# Fitting a nanobody to the surface of RsfS

Ribosomal silencing factor RsfS, here from Planctomycetaceae, offers a binder a chemically mixed surface. Aromatic rings and greasy side chains from its strands, helices and loops sit alongside acidic groups. Covering nonpolar atoms is generally favorable, while taking water away from a polar group costs energy unless a new partner makes up for it. A nanobody has to balance both with side chains that also fit the available space.

The target sequence: MQTTNGDTEISQPEMDHSREEQLRESRKNAIRCARVADEYKCKDVVVLDMSTVTPIVDFFVLGTGITPRQMRAAADESDRVLEQTGNGRIGMEGRDSNVWVLNDYGDIVLHLFSSEAREMYNLEGLWADAKLVDWKTEEAE

The starting nanobody: QVQLVESGGGLVQVGGSLRLSCVVSGSISDLLIIGWYRQAPGKRREMVADIVKDGKTKYAGSVKGRFTISRDNAKKTSYLQMNNVKPEDTGVYYCRLYFLRFYWGQGTQVTVSS

Backbone model:
């Protein structure tokens, strides 16, 4: 008679419960990030729930900017807001770009594009299996 | 971890050709968007070409018609064919991969001489 006592001890139920709490917090922060982009006049702001698509990233926040100064300001304010919640930036690309600015917070990745880049790279299409989050009406609490 | 290794750089005469390669290795399931960027001395790093998984390409205006980007998904490799090179093409060429976030190679030097 073989005994498999290690399989039931892996933290699946505990990871699911802890993971659910983590996702809840990540979702609130993604909504905060989207609202920052909107406050800085980025257009077509979208939050994608990536958590069912990949284990690596939980949410994308997408926005379309008009100028590099505007995109930089939105990205910098996102840093400030998320740092206050303990979710500081771990990576950044294109801070002064007029094409594609990316701020990586680990569980959340902020993407700000020019309108031409938004259409060309089409992240929404590449990640069409991700569900949309209604960031305008959903409260973070 | 993900590694991007560029090769094929070097010295090339004005009007000549050079082919750069970028091999991606590590725990990556797909090359969603892969491209080439360059940085000349004293200048900002600039996009040269990107290719999306769906086949769309984007080129900087300064290289359009002279450079061709391609990809081989089975080999996890991107190529940049540089034809009719000009002195302003001199710089360090970096491979960039987008898969959830950006990954960069270490760069390869291209020097165009008269």
């Amino acid at each position: 008679m073989q005994t498999t006592n290690g399989d039931t001890e892996i933290s699946q139920p505990e990871m699911d419960h802890s993971r659910e709490e983590q996702l809840r917090e990540s979702r609130k922060n993604a909504i905060r990030c989207a609202r920052v982009a909107d406050e800085y006049k980025c257009k077509d702001v979208v939050v994608l729930d990536m958590s069912t698509v990949t284990p690596i990233v939980d949410f994308f926040v997408l926005g379309t900017g008009i100028t590099p100064r505007q995109m930089r300001a939105a990205a910098d304010e996102s840093d400030r807001v998320l740092e206050q919640t303990g979710n500081g930036r771990i990576g950044m690309e294109g801070r002064d770009s007029n094409v594609w600015v990316l701020n990586d917070y680990g569980d959340i990745v902020l993407h700000l594009f020019s309108s031409e880049a938004r259409e060309m790279y089409n992240l929404e299409g590449l990640w069409a299996d991700a569900k949309l989050v209604d960031w305008k009406t959903e409260e973070a609490e | 971890q993900v590694q991007l290794v560029e090769s094929g750089g070097g010295l090339v005469q004005v009007g000549g050709s050079l082919r750069l390669s970028c091999v991606v290795s590590g725990s990556i399931s797909d090359l969603l968007i892969i491209g080439w960027y360059r940085q000349a001395p004293g200048k900002r790093r600039e996009m040269v070409a990107d290719i999306v998984k769906d086949g769309k390409t984007k080129y900087a205006g300064s290289v359009k018609g002279r450079f061709t980007i391609s990809r081989d998904n089975a080999k996890k490799t991107s190529y940049l064919q540089m034809n009719n090179v000009k002195p302003e093409d001199t710089g360090v060429y970096y491979c960039r991969l987008y898969f959830l976030r950006f990954y960069w190679g270490q760069g390869t030097q291209v020097t165009v001489s008269s």

Every structure and binding effect here comes from a prediction model, so treat them as plausible estimates rather than measurements. Residues are numbered sequentially along each chain, with no antibody numbering scheme. Each candidate is made from the best design so far, and its mutations carry forward only if predicted affinity rises.

## The loops around the target's aromatic residues

The first candidate is R96V, at the base of CDR3, the binder's third recognition loop. The original arginine only grazes target W100 and Y121. Predicted affinity is much lower with valine, which finds no lasting contact. Binder I33 and V52 both lose target L126, although binder R101 gains a hydrogen bond to the backbone of target I56. These scattered changes suggest that the arginine helps position the loops.

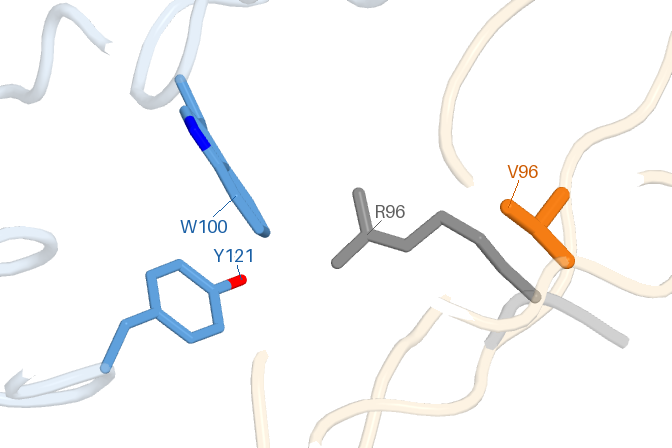
R96V beside target W100 and Y121, with the old side chain in gray, the new one in orange and target residues in blue. Only one of the repeated predictions is pictured each time, with dashes for its possible hydrogen bonds; some don't hold up in repeat predictions, and the text doesn't count them.

In CDR2, V52M replaces a valine that rests against target M120, Y121 and L126. The result is lower predicted affinity. Methionine keeps M120 and Y121, but neither it nor binder I33 reaches L126. A short, branched side chain probably fits here better than a long, flexible one.

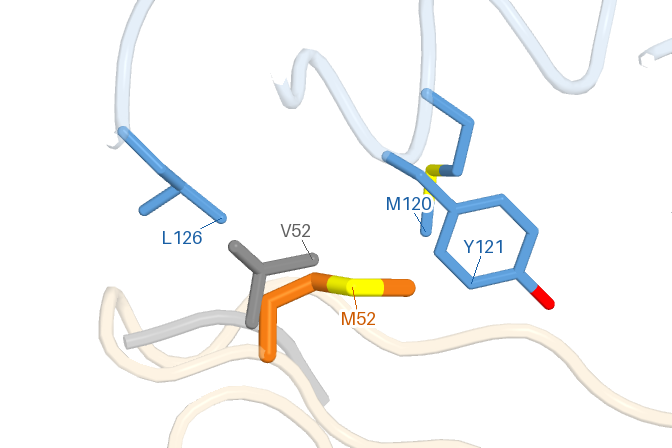
V52M with target M120, Y121 and L126.

I33A shortens a CDR1 isoleucine that touches target W100, Y121 and L126. Predicted affinity falls sharply. Alanine retains only Y121, and binder V52 also loses L126. The isoleucine seems to supply the nonpolar bulk needed to span from the target's strand to its helical residues.

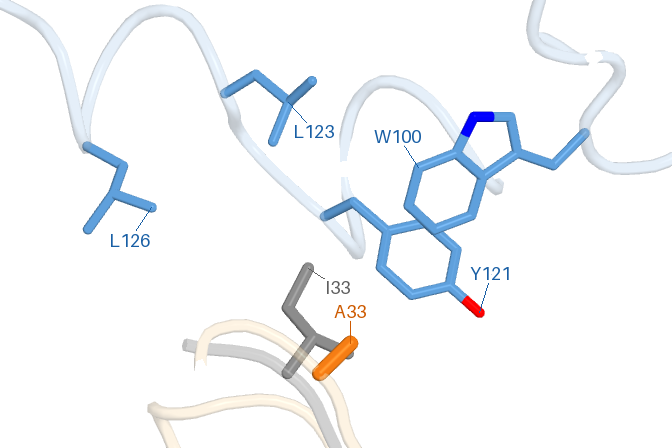
I33A among target W100, Y121, L123 and L126.

R101M/F102Y changes neighbors in CDR3. Binder R101 forms a salt bridge with target D104 and a hydrogen bond to the backbone of target G106, while binder F102 lies against target E93, W100 and L102. This candidate has far lower predicted affinity, and no reliable binding pose emerges. Losing the arginine's polar contacts could be responsible, as could adding a hydroxyl to the ring, but the effects cannot be separated.

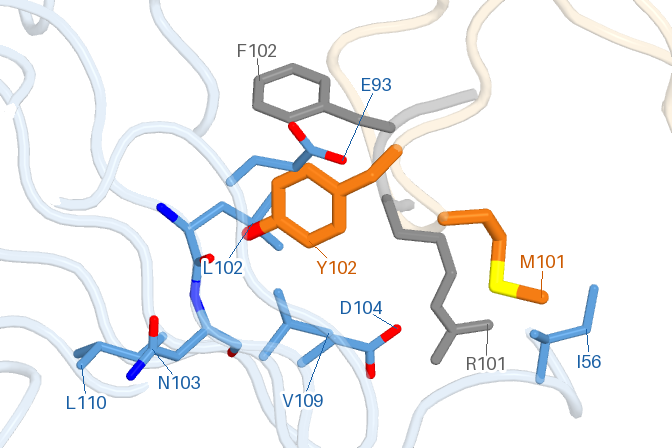
R101M/F102Y laid onto the earlier design's pose, near target I56, E93, L102 and D104.

## CDR2 and target Y121

Binder D50 sits against target Y121 and hydrogen bonds to it. D50L substitutes a nonpolar side chain of similar shape, and predicted affinity goes down. Leucine still touches the tyrosine but cannot make the hydrogen bond, and binder I33 and V52 lose target L126. That bond may help hold this part of the interface in register.

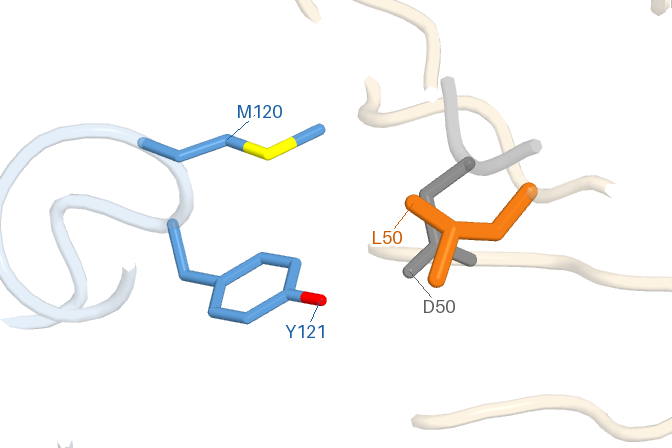
D50L next to target M120 and Y121.

V52Y puts an aromatic ring where the binder's valine meets target M120, Y121 and L126. Predicted affinity comes out much lower. The tyrosine contacts M120 and Y121, but both it and binder I33 miss L126, and binder D50 loses Y121 altogether, hydrogen bond included. As with methionine, extra bulk appears to push neighbors off their partners, and the larger residue does more harm.

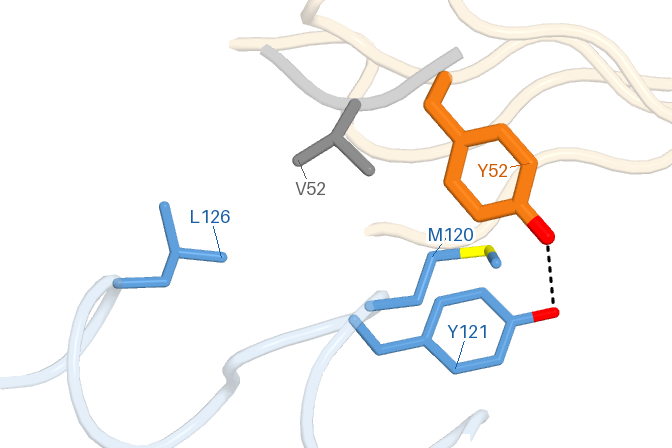
V52Y facing target M120, Y121 and L126.

## CDR3 against the target's strands

Y98F removes the hydroxyl from a binder tyrosine that nestles among target W100, L102, H111 and L123 and hydrogen bonds to H111. Predicted affinity is higher, making this the best design so far. Phenylalanine gives up the hydrogen bond but keeps the packing and also reaches target F60. In such nonpolar surroundings, burying the hydroxyl may cost more than its bond repays.

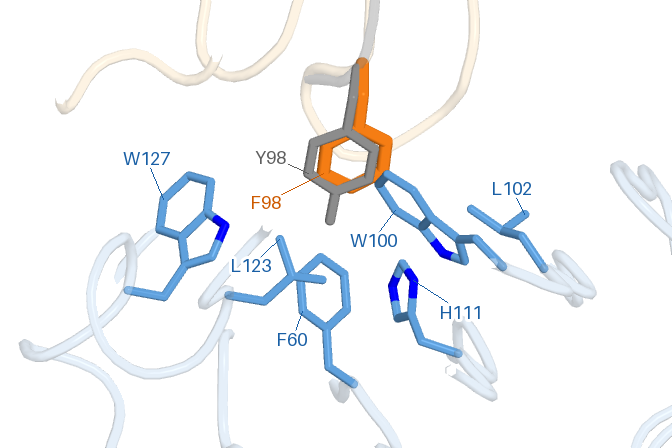
Y98F among target F60, W100, L102, H111, L123 and W127.

With Y98F in place, F102R brings a positive charge to the spot where the binder's phenylalanine covers target E93, W100 and L102. There is a large drop in predicted affinity. Arginine forms a salt bridge with E93 but leaves W100 and L102. The charge pair apparently cannot make up for giving up this position's nonpolar packing.

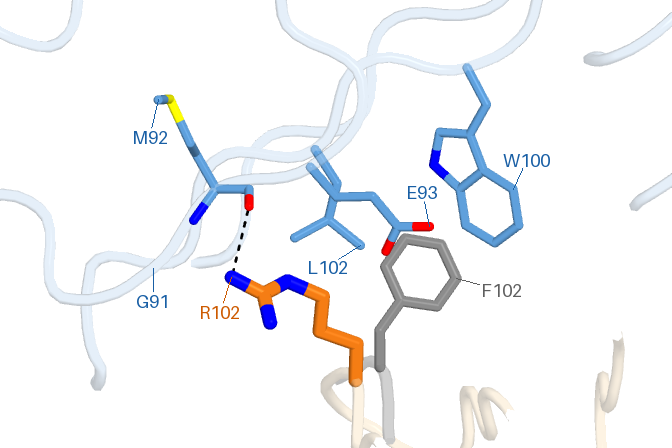
F102R near target E93, W100 and L102.

F102W offers a bigger ring to the same target residues, E93, W100 and L102. Predicted affinity is lower, though the loss is smaller than with arginine. Tryptophan stays on E93 and L102 and no longer touches W100. It preserves some nonpolar contact, but its size may be awkward here.

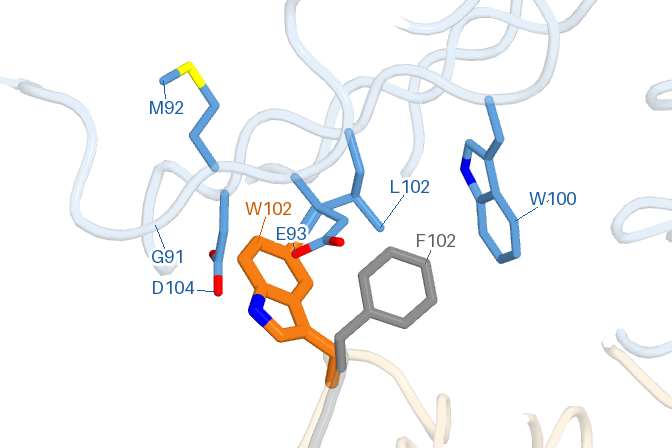
F102W alongside target E93, W100, L102 and D104.

## CDR2 along target M120 and Y121

D50R reverses the charge of the binder aspartate that hydrogen bonds to target Y121. Predicted affinity is far lower. The nanobody cannot be placed with confidence, so there are no new contacts to read. Arginine is much longer and cannot accept a hydrogen bond as aspartate does, and either difference could matter.

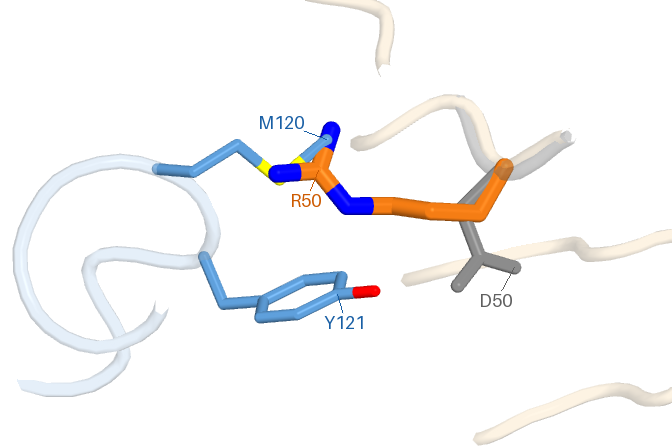
D50R laid onto the earlier design's pose, with target M120 and Y121.

D50Y trades that same partner of target Y121 for a tyrosine. This too lowers predicted affinity steeply and leaves the pose uncertain. A hydroxyl can form hydrogen bonds, but at the far end of a ring it is probably poorly placed to stand in for aspartate.

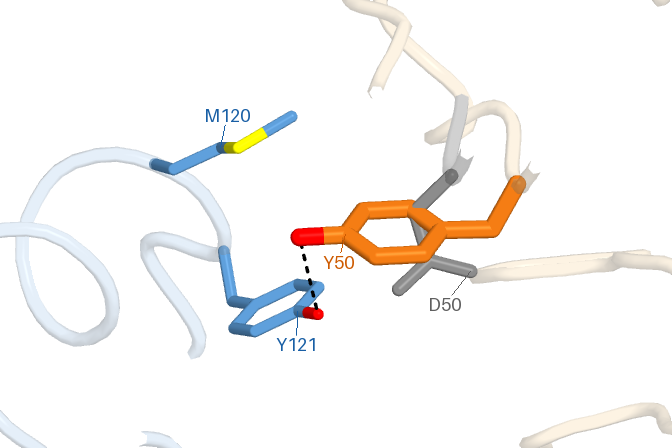
D50Y beside target M120 and Y121.

D50W puts the largest side chain where the aspartate meets target Y121. Predicted affinity is again much lower, with no dependable pose. Taken together, the substitutions suggest that binder position 50 needs both compactness and a hydrogen bond acceptor: leucine lacks the acceptor, and the larger residues fare worse still.

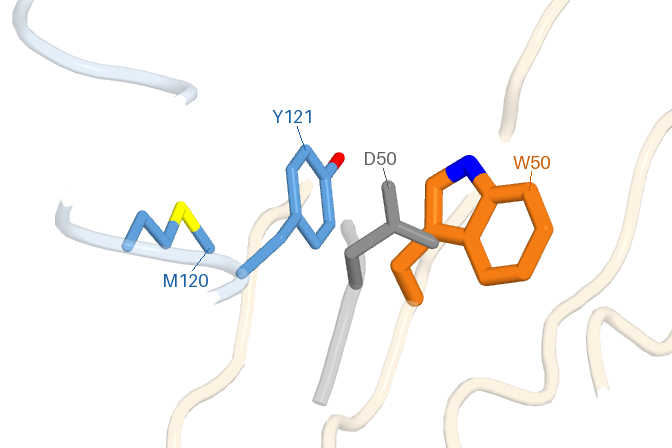
D50W with target M120 and Y121.

Further along CDR2, K56Y replaces a lysine that leans on target M120. Predicted affinity drops a long way. Tyrosine touches M120 too, so the contacts do not explain the loss. One possibility is that lysine's charge suits the nearby acidic target residues E116 and E119, even without a direct salt bridge.

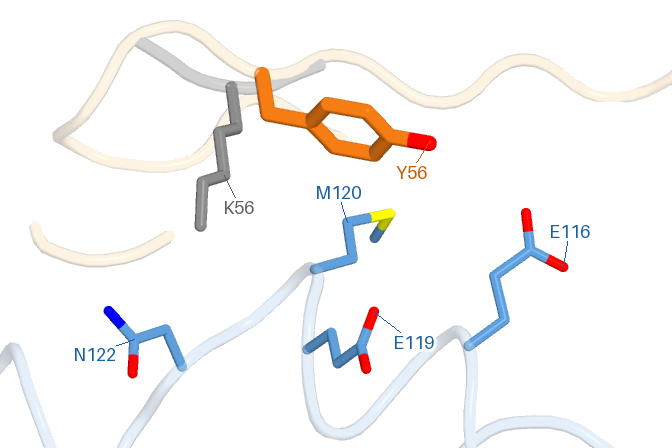
K56Y near target E116, E119, M120 and N122.

## Across the loops, from target M120 to E93

K56V/F99L pairs a CDR2 mutation with one in CDR3. In the best design so far, binder K56 contacts target M120 and binder F99 rests on target W127. The pair gives much lower predicted affinity. Valine keeps M120, whereas leucine has no persistent partner. The lost aromatic contact is a plausible cause, but so is removing the lysine, given the result of K56Y.

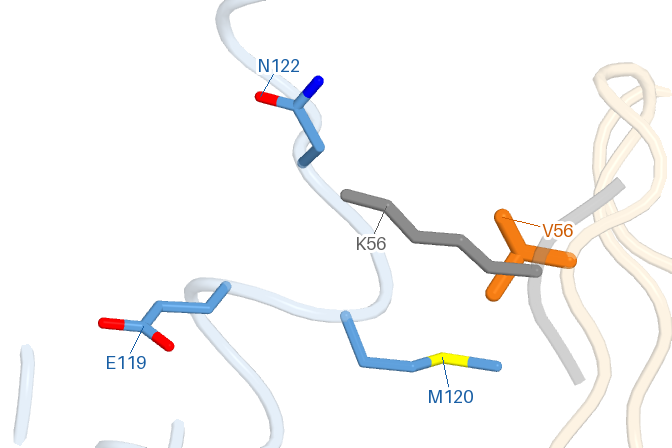
The K56V mutation with target E119, M120 and N122.

R96Y returns to the base of CDR3, where the arginine now just brushes target W100. Predicted affinity is far lower, and the complex has no well-defined pose. Neither a small nonpolar residue nor a large aromatic one replaces this arginine. Its sparse contacts do not say why, though its charge or a role in shaping the loop could be involved.

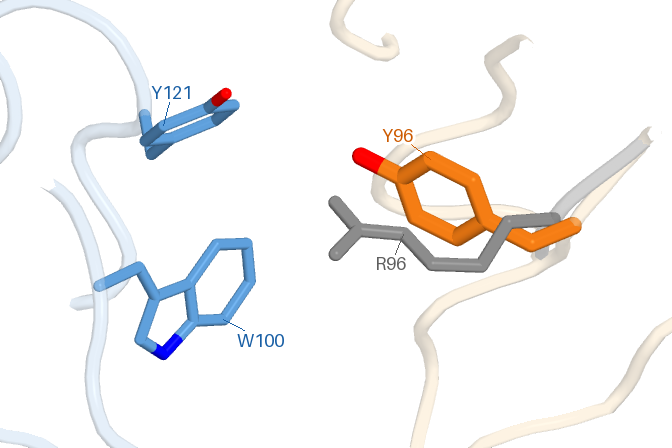
R96Y laid onto the earlier design's pose, beside target W100 and Y121.

T57I changes a CDR2 threonine that makes only glancing contact with target M120. Predicted affinity rises, and T57I joins Y98F in the best design so far. Isoleucine touches M120 just as lightly, leaving the gain unexplained by contacts. It may steady the stretch between binder K56 and K58, which both lie against that methionine.

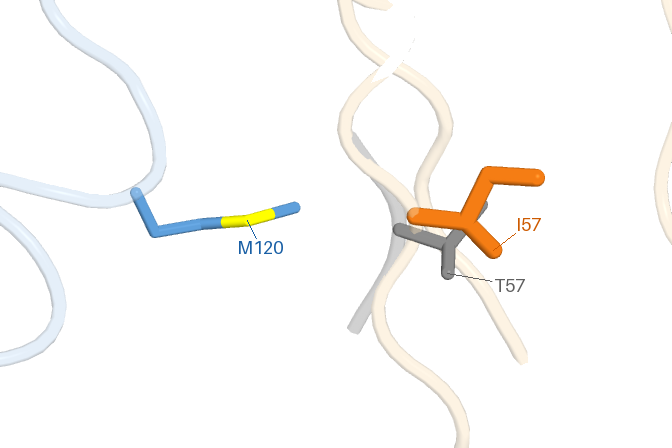
T57I next to target M120.

L100A/F102P shrinks two CDR3 side chains. Binder L100 contacts target T54, I56, V57 and W127, and binder F102 covers target E93, W100 and L102. Predicted affinity is higher, so both mutations are kept. Alanine retains target I56 and V57, and proline retains target E93 and L102.

Other contacts shift as well. Binder R96 gains a salt bridge with target E93, binder L32 reaches target L126, and binder F99 meets target I56, while binder R101 loses its packing against target D104 but keeps the salt bridge. Smaller residues, perhaps aided by proline's rigid backbone, may let the loop settle into a better overall fit. Neither mutation is tested alone, so the credit belongs to the pair.

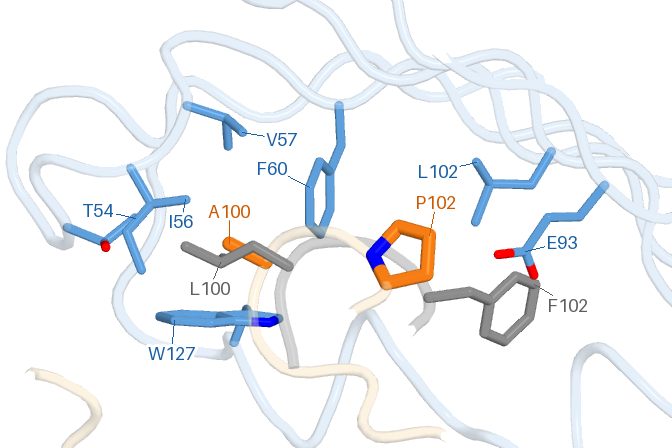
L100A/F102P with target T54, I56, V57, F60, E93, L102 and W127.

L32V/P102K alters the CDR1 leucine lying on target L126 and W127, along with the new proline on target E93 and L102. Predicted affinity falls heavily. Valine keeps the leucine's partners, while lysine forms a salt bridge with E93 and loses L102. A backbone hydrogen bond between binder F99 and target W127 also disappears. The resemblance to F102R suggests that trading nonpolar contact for charge is again costly, although L32V may contribute.

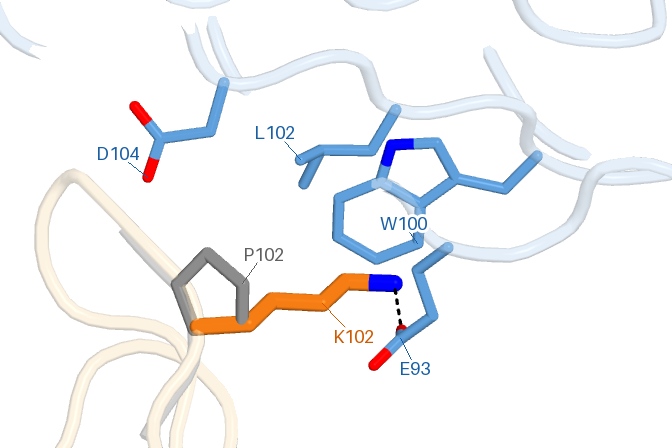
The P102K mutation near target E93, W100, L102 and D104.

## The interface as a whole

The best design overall carries T57I/Y98F/L100A/F102P. Its predicted affinity is much higher than that of the starting nanobody, and its interface is modelled with confidence.

Its sequence: QVQLVESGGGLVQVGGSLRLSCVVSGSISDLLIIGWYRQAPGKRREMVADIVKDGKIKYAGSVKGRFTISRDNAKKTSYLQMNNVKPEDTGVYYCRLFFARPYWGQGTQVTVSS

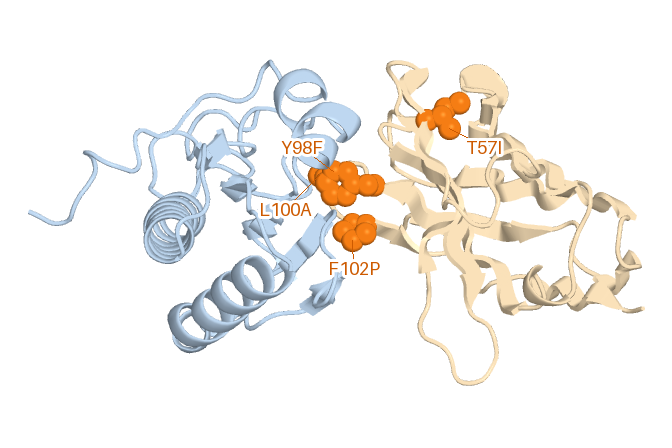
The whole final complex, with the target in pale blue, the binder in pale orange and side chains that differ from the start as orange spheres.

The predictions favor a binder with a well-fitted nonpolar center. Binder position 98 does better with phenylalanine than tyrosine among target F60, W100, L102, H111 and L123, and binder position 33 needs more bulk than alanine, with isoleucine spanning target W100, Y121 and L126. Binder L32 and F99 cover target W127, though neither is changed in isolation.

Along target M120 and Y121, the favored binder residues are a short, hydrogen-bonding aspartate at 50, a compact valine at 52, lysine at 56 and isoleucine at 57. In CDR3, the predictions support keeping R96 and, less directly, R101, which pair with target E93 and D104 in the best design. Alanine at binder position 100 and proline at 102 are favored as a combination.

The changes to avoid are extra bulk at binder positions 50 and 52, losing the hydrogen bond to target Y121, and a long, positively charged residue at binder position 102 that gains target E93 at the expense of target L102. On this surface, the predictions favor side chains that let their neighbors keep their contacts too.